The starting design was a 72-residue helical minibinder that lay with its second and third helices against a MarR-family DNA-binding transcriptional regulator from Actinomycetes.

Target sequence: MVHRLDGRATWLVGRAHLRSHGLLQEAFAAAGARPYHYRLLAALEESGPLSQAELGRAAGLDRGDVTRSLDVLGGSGLILREPDPADRKRNRVSITRAGRAELYRLDAVLTEVQERFLAPLSAGERAVFLGLVARLARDPEGAREA

Starting binder: SSDERLARFKELFEKFLRKARRAKSPQELGKILRSFLRLVQETGLSVDKANAKIVLGLQQKAIDEVLRLEAQ

The predicted pose of the binder on its target:
Amino acid sequence: MVHRLDGRATWLVGRAHLRSHGLLQEAFAAAGARPYHYRLLAALEESGPLSQAELGRAAGLDRGDVTRSLDVLGGSGLILREPDPADRKRNRVSITRAGRAELYRLDAVLTEVQERFLAPLSAGERAVFLGLVARLARDPEGAREA
Amino acid sequence: SSDERLARFKELFEKFLRKARRAKSPQELGKILRSFLRLVQETGLSVDKANAKIVLGLQQKAIDEVLRLEAQ
Repeated sequence: MVHRLDGRATWLVGRAHLRSHGLLQEAFAAAGARPYHYRLLAALEESGPLSQAELGRAAGLDRGDVTRSLDVLGGSGLILREPDPADRKRNRVSITRAGRAELYRLDAVLTEVQERFLAPLSAGERAVFLGLVARLARDPEGAREA
Repeated sequence: SSDERLARFKELFEKFLRKARRAKSPQELGKILRSFLRLVQETGLSVDKANAKIVLGLQQKAIDEVLRLEAQ
């Protein structure tokens, strides 16, 4: 074990991330879902119908991942693909009622993961932690021009 | 205190129910639910574990009610 890193914030964040990631992967697998599917459903619920390109940008997924995920979600009845009235060569994707039900089920799963991840912290510590991490995460690459 | 924050949350849950029952579209219901889910997350972080479980139960009730309303 490399003890020189014990007090390095970047190291500690990386270890916390690995734990968070593991909990998320476990929870989504147990729920029979994929994190990519959650992102796509969330984008559609918030924005209404979107093209596949718009979905990729909104969900932070490349074109292939969007296509594969939409095939699965469509086959499960969670989204609908229809020709775009403004451009017949493109499809618009919308969320179905079953898709909203699935999104909300996964919202509850994410709340449970958050609780498990933060279990070592008291309620007061959790509030401070979220505030600090949000500040550290703010203004990543691609933030609005000042 | 944790108990005071939970009591306040329960009042907000009742307000959420009234808003949801007046909504005119699935899109409006979705917006109302999203706002409530954010409150669930914030409250769950500000209360003790026992009260957080109650907040999670109300989250499930909110989800169930929105889905019921959409079916009408």

All structures and binding effects described here were computed, not measured.

On binder helix 2, Leu33 rested against target Tyr104, Leu37 met target Asp107, and Arg34 formed a salt bridge with target Glu45. Leu45, in the following loop, reached target Arg126 and Leu130. Helix 3 set Leu56 and Gln59 against target Thr111, Ile63 and Leu67 against target Tyr104, and Glu70 against target Arg100. Each mutant was compared with the baseline, meaning the best design up to that point, and all mutations were in the binder.

Grafting Gln59→Met onto the starting design greatly loosened its predicted grip. Gln59 had both packed against target Thr111 and hydrogen-bonded to it, and the mutant could not be placed reliably. Methionine is similar in length but lacks the amide, which suggests that the polar contact mattered.

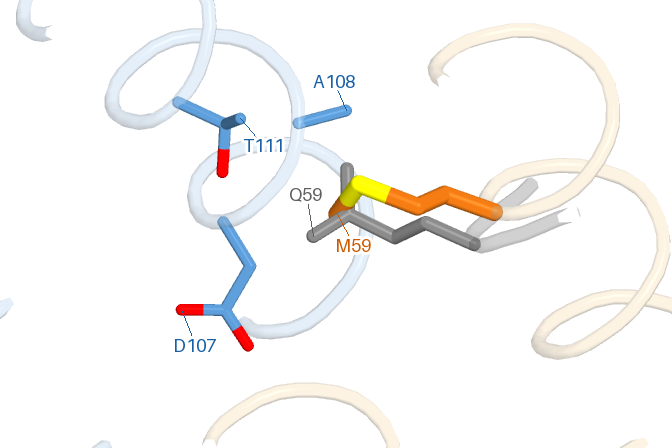
Gln59→Met near target Asp107, Ala108 and Thr111, with the old side chain gray, the new one orange and target residues blue. In every panel, a dashed line is a polar contact in that particular model; the text goes by what most predictions agree on, which may be fewer bonds.

From what the model said, Gly30→Glu likely diminished binding sharply. This helix 2 glycine had only grazed target Glu45 and Tyr104, yet the mutant had no convincing binding mode. A glutamate may have been too bulky there, or been repelled by target Glu45.

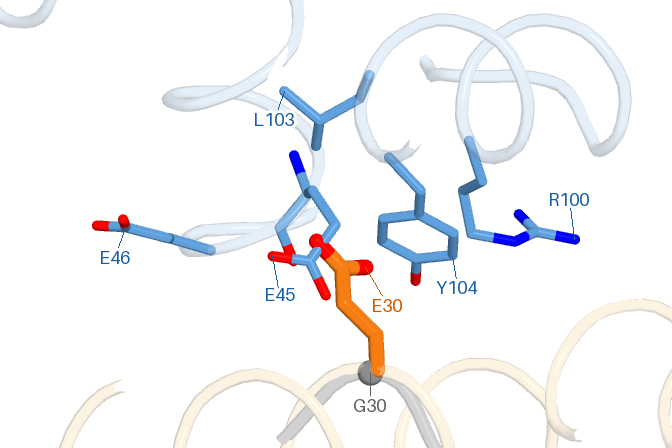
Gly30→Glu laid onto the earlier pose, with target Glu45, Glu46 and Tyr104.

Next, Glu70→Gln versus the baseline: the mutant was predicted to bind tighter. It traded the salt bridge with target Arg100 for a hydrogen bond to target Tyr104. Binder Val66 also settled against that tyrosine, while binder Arg34 lost its packing against target Glu45. The neutral amide seemed to seat helix 3 better around the ring, and the mutation was carried forward.

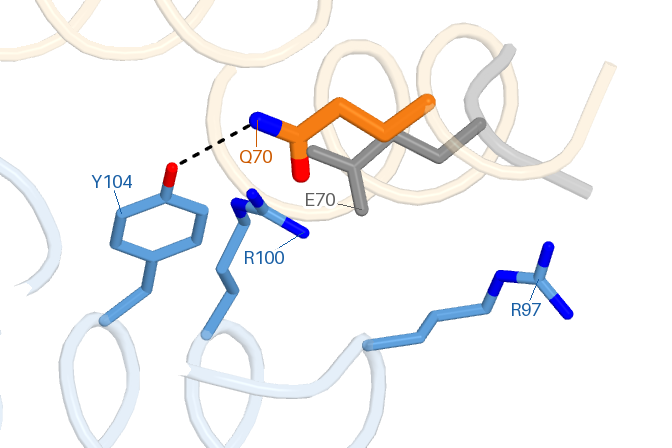
Glu70→Gln with target Arg97, Arg100 and Tyr104.

In terms of predicted binding, Gln59→Ile with Ile63→Val was a big step backward. The old residues had contacted target Ala108, Thr111 and Tyr104, and no trustworthy complex emerged without them. Isoleucine's side chain cannot hydrogen-bond and valine has less reach, so either could have contributed.

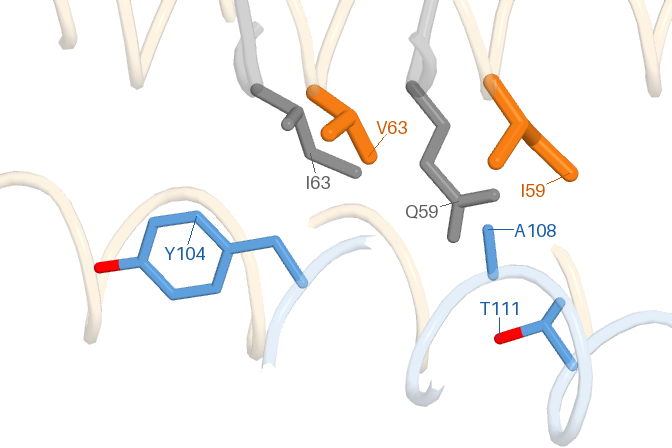
Gln59→Ile and Ile63→Val with target Tyr104, Ala108 and Thr111.

The Val66→Leu mutant was expected to lose much of its affinity. Valine had fitted against target Tyr104, whereas leucine left the binder's placement uncertain. The longer side chain perhaps crowded an already well-surrounded ring.

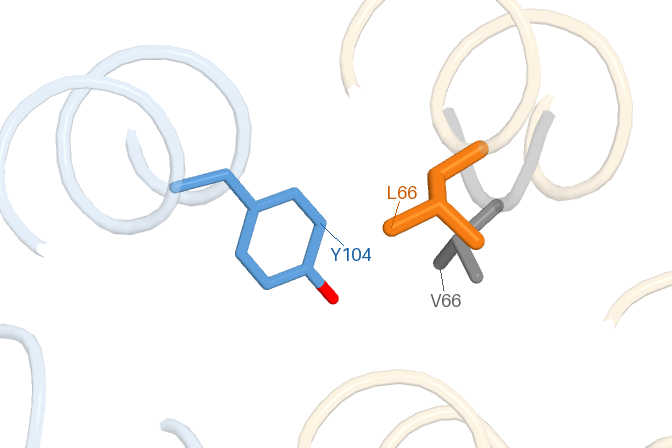
Val66→Leu beside target Tyr104.

After Lys31→Glu and Ser46→Glu, the modelled binder held on far more loosely. The old residues had merely brushed target Glu45 and Ala123, respectively, and the mutant did not dock convincingly. Added negative charge may have suited this glutamate-rich surface poorly, but the two effects could not be separated.

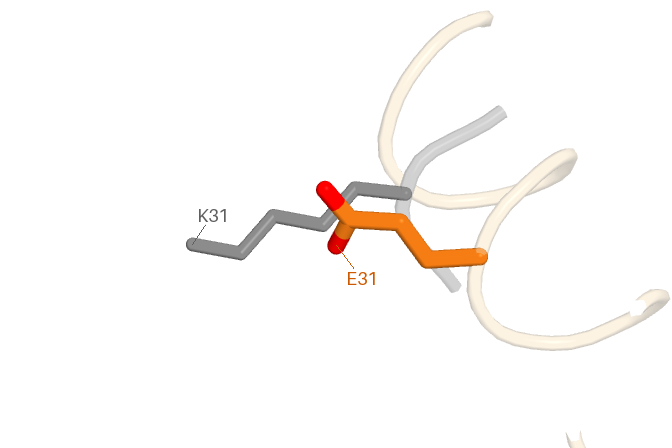
Lys31→Glu, with no target residue close enough to draw.

Putting Leu45→Val into the baseline weakened its computed grip severely. Leucine had leaned on target Arg126, but the shorter valine made no lasting contact and the binder shifted. Binder Val40 picked up target Thr111 and Glu115, and binder Gln41 met target Gln114, while Gln59 lost its hydrogen bond to target Thr111. The loop leucine probably helped hold the helices in position.

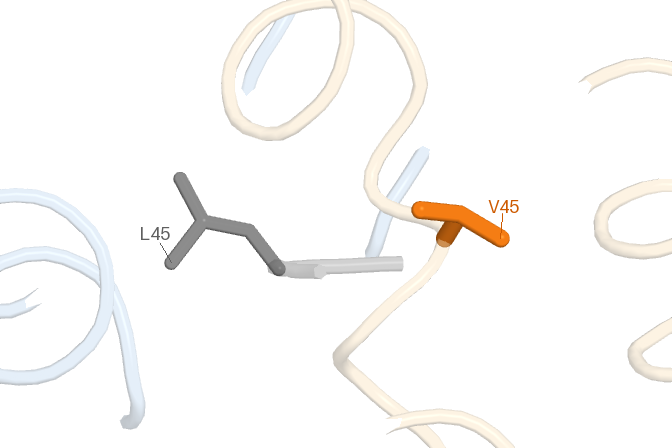
Leu45→Val with the old binder laid onto the new pose and no target residue near enough to draw.

According to the model, Lys31→Gly with Leu56→Tyr likely enhanced binding. Position 31 still only skimmed target Glu45, but the larger tyrosine packed against target Thr111, which leucine had hardly reached in the baseline. In the binder's loop, Ser46 gained a hydrogen bond to target Glu115 and Val47 met target Ala123. The contacts pointed toward the tyrosine, though neither mutation was tested alone. Both were kept.

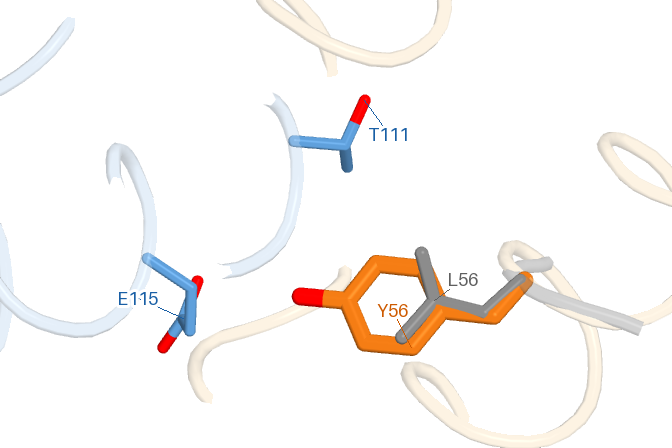
Leu56→Tyr with target Thr111 and Glu115.

Set against this new baseline, Leu67→Arg was predicted to bind far more weakly. Leucine had covered target Ala101 and Tyr104, and arginine yielded no dependable pose. A charged group presumably fitted badly on that nonpolar patch, especially with target arginines nearby.

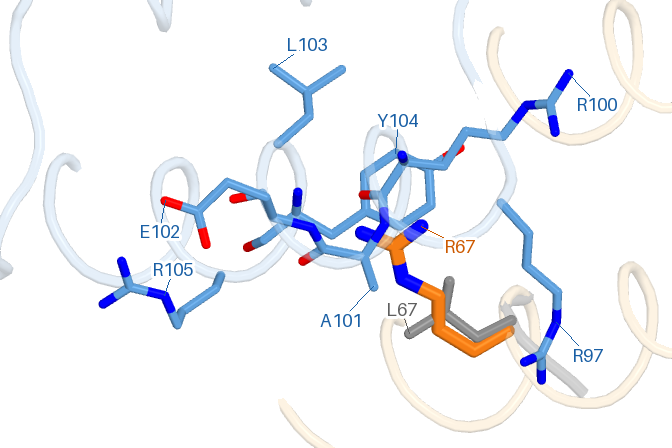
Leu67→Arg laid onto the earlier pose, with target residues including Arg97, Arg100, Ala101 and Tyr104.

For computed binding, Ile63→Val alone was a step backward. Valine still touched target Tyr104, though with a carbon fewer it probably filled the space less well. Elsewhere, binder Tyr56 gained contact with target Glu115, and binder Val47 came away from target Ala123.

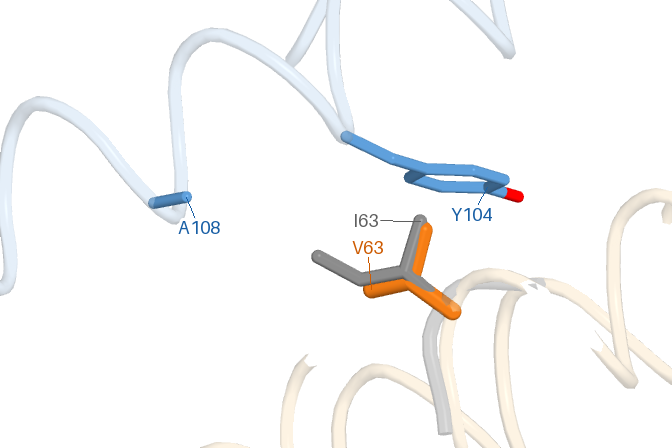
Ile63→Val with target Tyr104 and Ala108.

The Gln70→Glu reversion was predicted to lose a great deal of affinity. The hydrogen bond to target Tyr104 disappeared, and glutamate only grazed that residue and target Arg97 and Arg100, without recovering its original salt bridge.

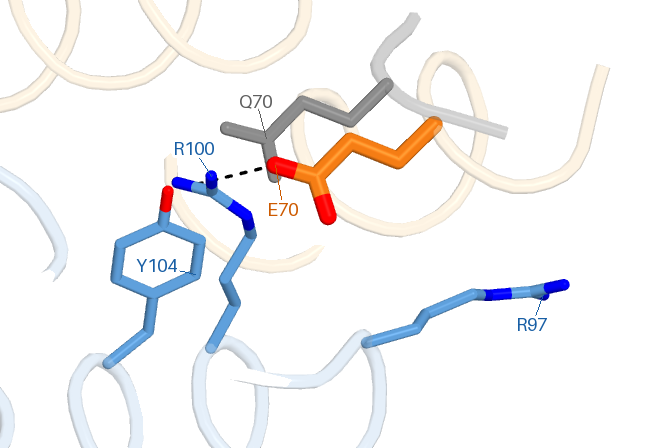
Gln70→Glu with target Arg97, Arg100 and Tyr104.

With Leu37→Lys, the binder was expected to hold on much more loosely. Leucine had lain against target Asp107, and although lysine offered an opposite charge, no credible complex resulted. Nonpolar packing apparently counted for more here than a possible ion pair.

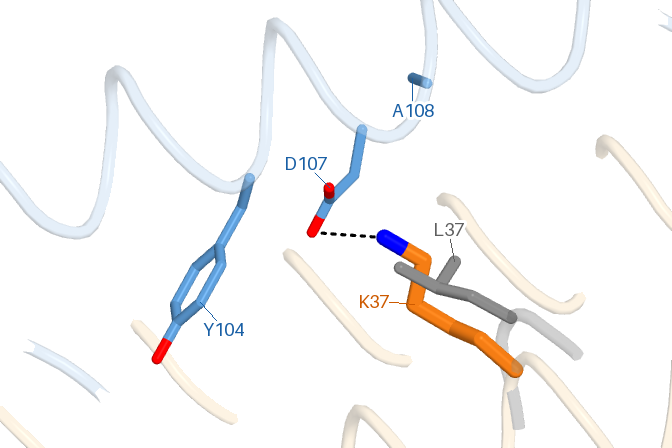
Leu37→Lys with target Tyr104, Asp107 and Ala108.

Grafting Gln70→Arg onto the baseline drastically loosened its modelled grip. Glutamine's hydrogen bond to target Tyr104 gave way to an unresolved binding mode. Arginine's length, or repulsion from target Arg97 and Arg100, may have been responsible.

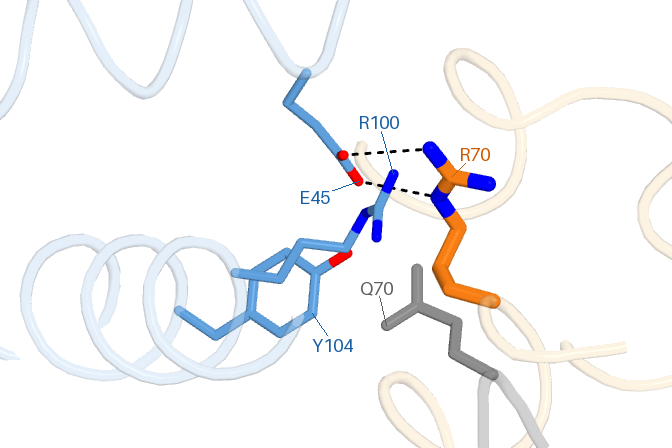
Gln70→Arg with target Glu45, Arg100 and Tyr104.

The model indicated that Ala52→Arg likely strengthened binding. Alanine, on helix 3, had made no consistent contact, whereas arginine was long enough to lie against target Glu115 and form a salt bridge. It added a complementary charge at a previously unused position, and this mutant became the baseline.

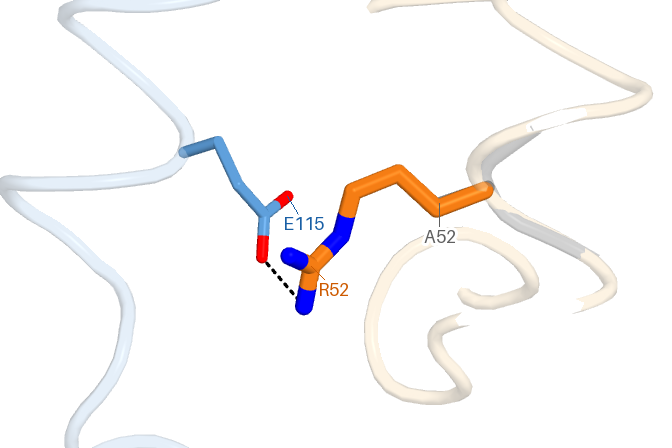
Ala52→Arg beside target Glu115.

So, Gln70→Glu again, now versus the Arg52 baseline: the mutant was computed to bind more weakly. This time glutamate did pack against target Arg100 and form the salt bridge, but that seemingly could not make up for the lost hydrogen bond to target Tyr104.

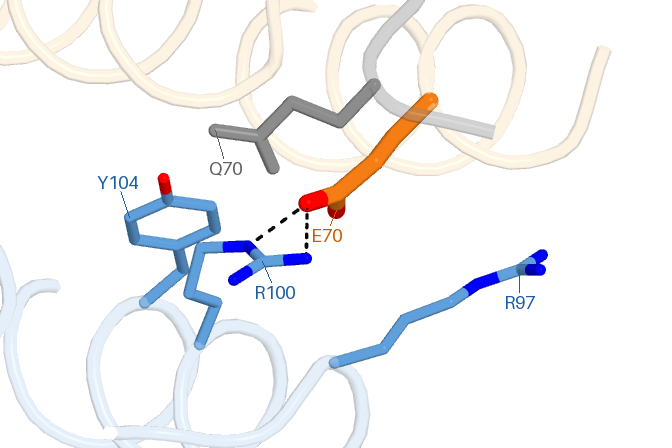
Gln70→Glu near target Arg97, Arg100 and Tyr104.

In terms of modelled binding, Gln70→Ala with Ala71→Gln was a major setback, and the mutant found no well-defined position on the target. Alanine could not keep the hydrogen bond to target Tyr104, a plausible cause since Ala71 had only brushed target Arg97, though the pair left that unproven.

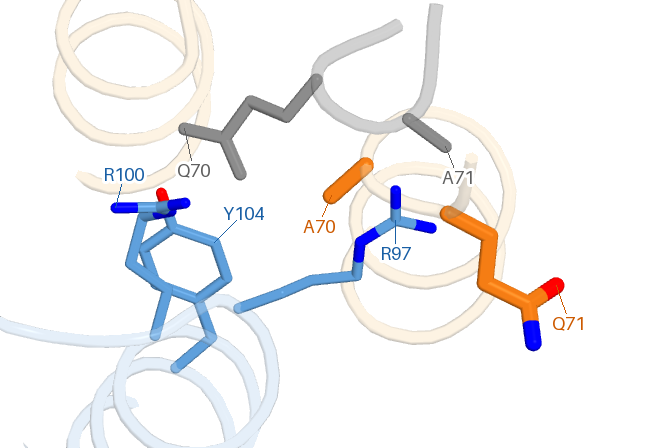
Gln70→Ala and Ala71→Gln with target Arg97, Arg100 and Tyr104.

The Leu67→Val mutant was expected to lose affinity. Leucine had spanned target Ala101 and Tyr104, while valine reached only the alanine. This position appeared to need length as well as nonpolar character.

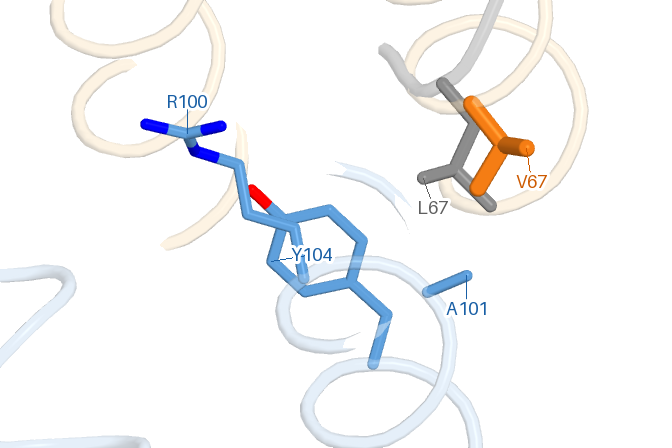
Leu67→Val with target Arg100, Ala101 and Tyr104.

After Gly31→Asn, the binder was predicted to hold on about as tightly as the baseline. Both residues made only glancing contact with target Glu45, consistent with a position at the interface's edge. Glycine stayed.

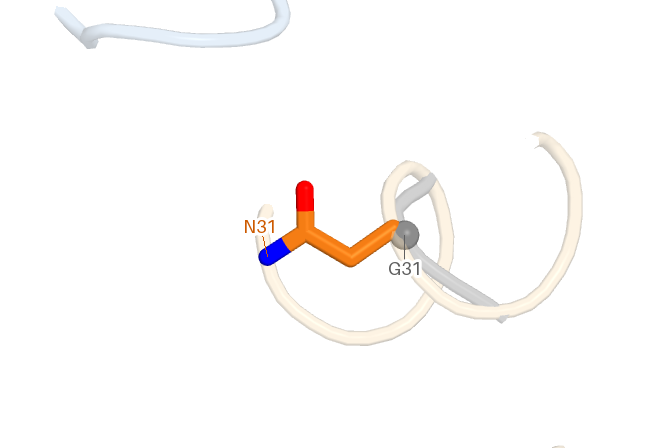
Gly31→Asn, with no target residue close enough to show.

Adding Ala71→Arg to the baseline left its computed grip essentially unchanged. Arginine packed against target Arg97, which alanine had scarcely touched, but also brought like charges together. The effects may have cancelled, and the mutation was not kept.

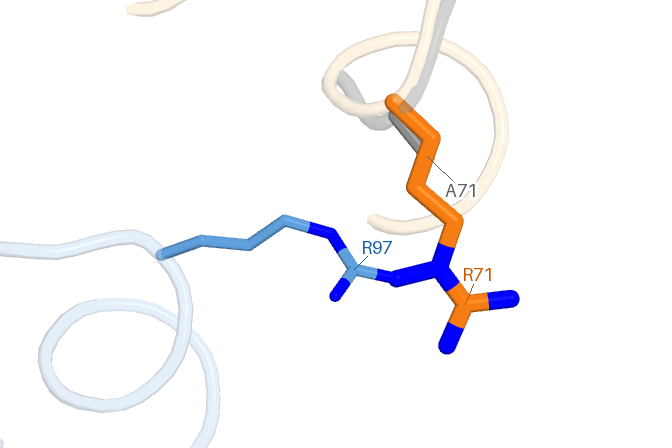
Ala71→Arg beside target Arg97.

The best design overall carried Lys31→Gly, Ala52→Arg, Leu56→Tyr and Glu70→Gln. It was predicted to bind far better than the start, with a confidently modelled interface.

Final binder: SSDERLARFKELFEKFLRKARRAKSPQELGGILRSFLRLVQETGLSVDKANRKIVYGLQQKAIDEVLRLQAQ

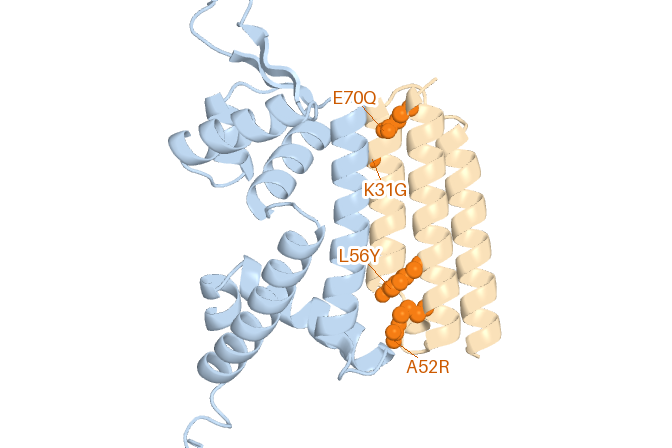
The whole final complex, with the target pale blue, the binder pale orange and side chains that differ from the start as orange spheres.

The predictions favored a binder that enclosed target Tyr104 with closely fitted nonpolar side chains: Leu33, Ile63, Val66 and Leu67. Beside them, the neutral amide of Gln70 hydrogen-bonded to the tyrosine and was preferred over either charge tried. Further along, they favored Leu37 against target Asp107, Gln59 hydrogen-bonding to target Thr111, and a full-length leucine at binder position 45. Target Glu115 was best served by the positive charge of Arg52, accompanied in the final design by hydrogen bonds from binder Ser46 and Tyr56.

The same predictions argued against shortening binder positions 45, 63 or 67, enlarging 66, giving up the amide at 59 or 70, placing glutamate at 30, or putting positive charge at 37 or 67. The margins allowed some freedom, with asparagine tolerated at binder position 31 and arginine at 71.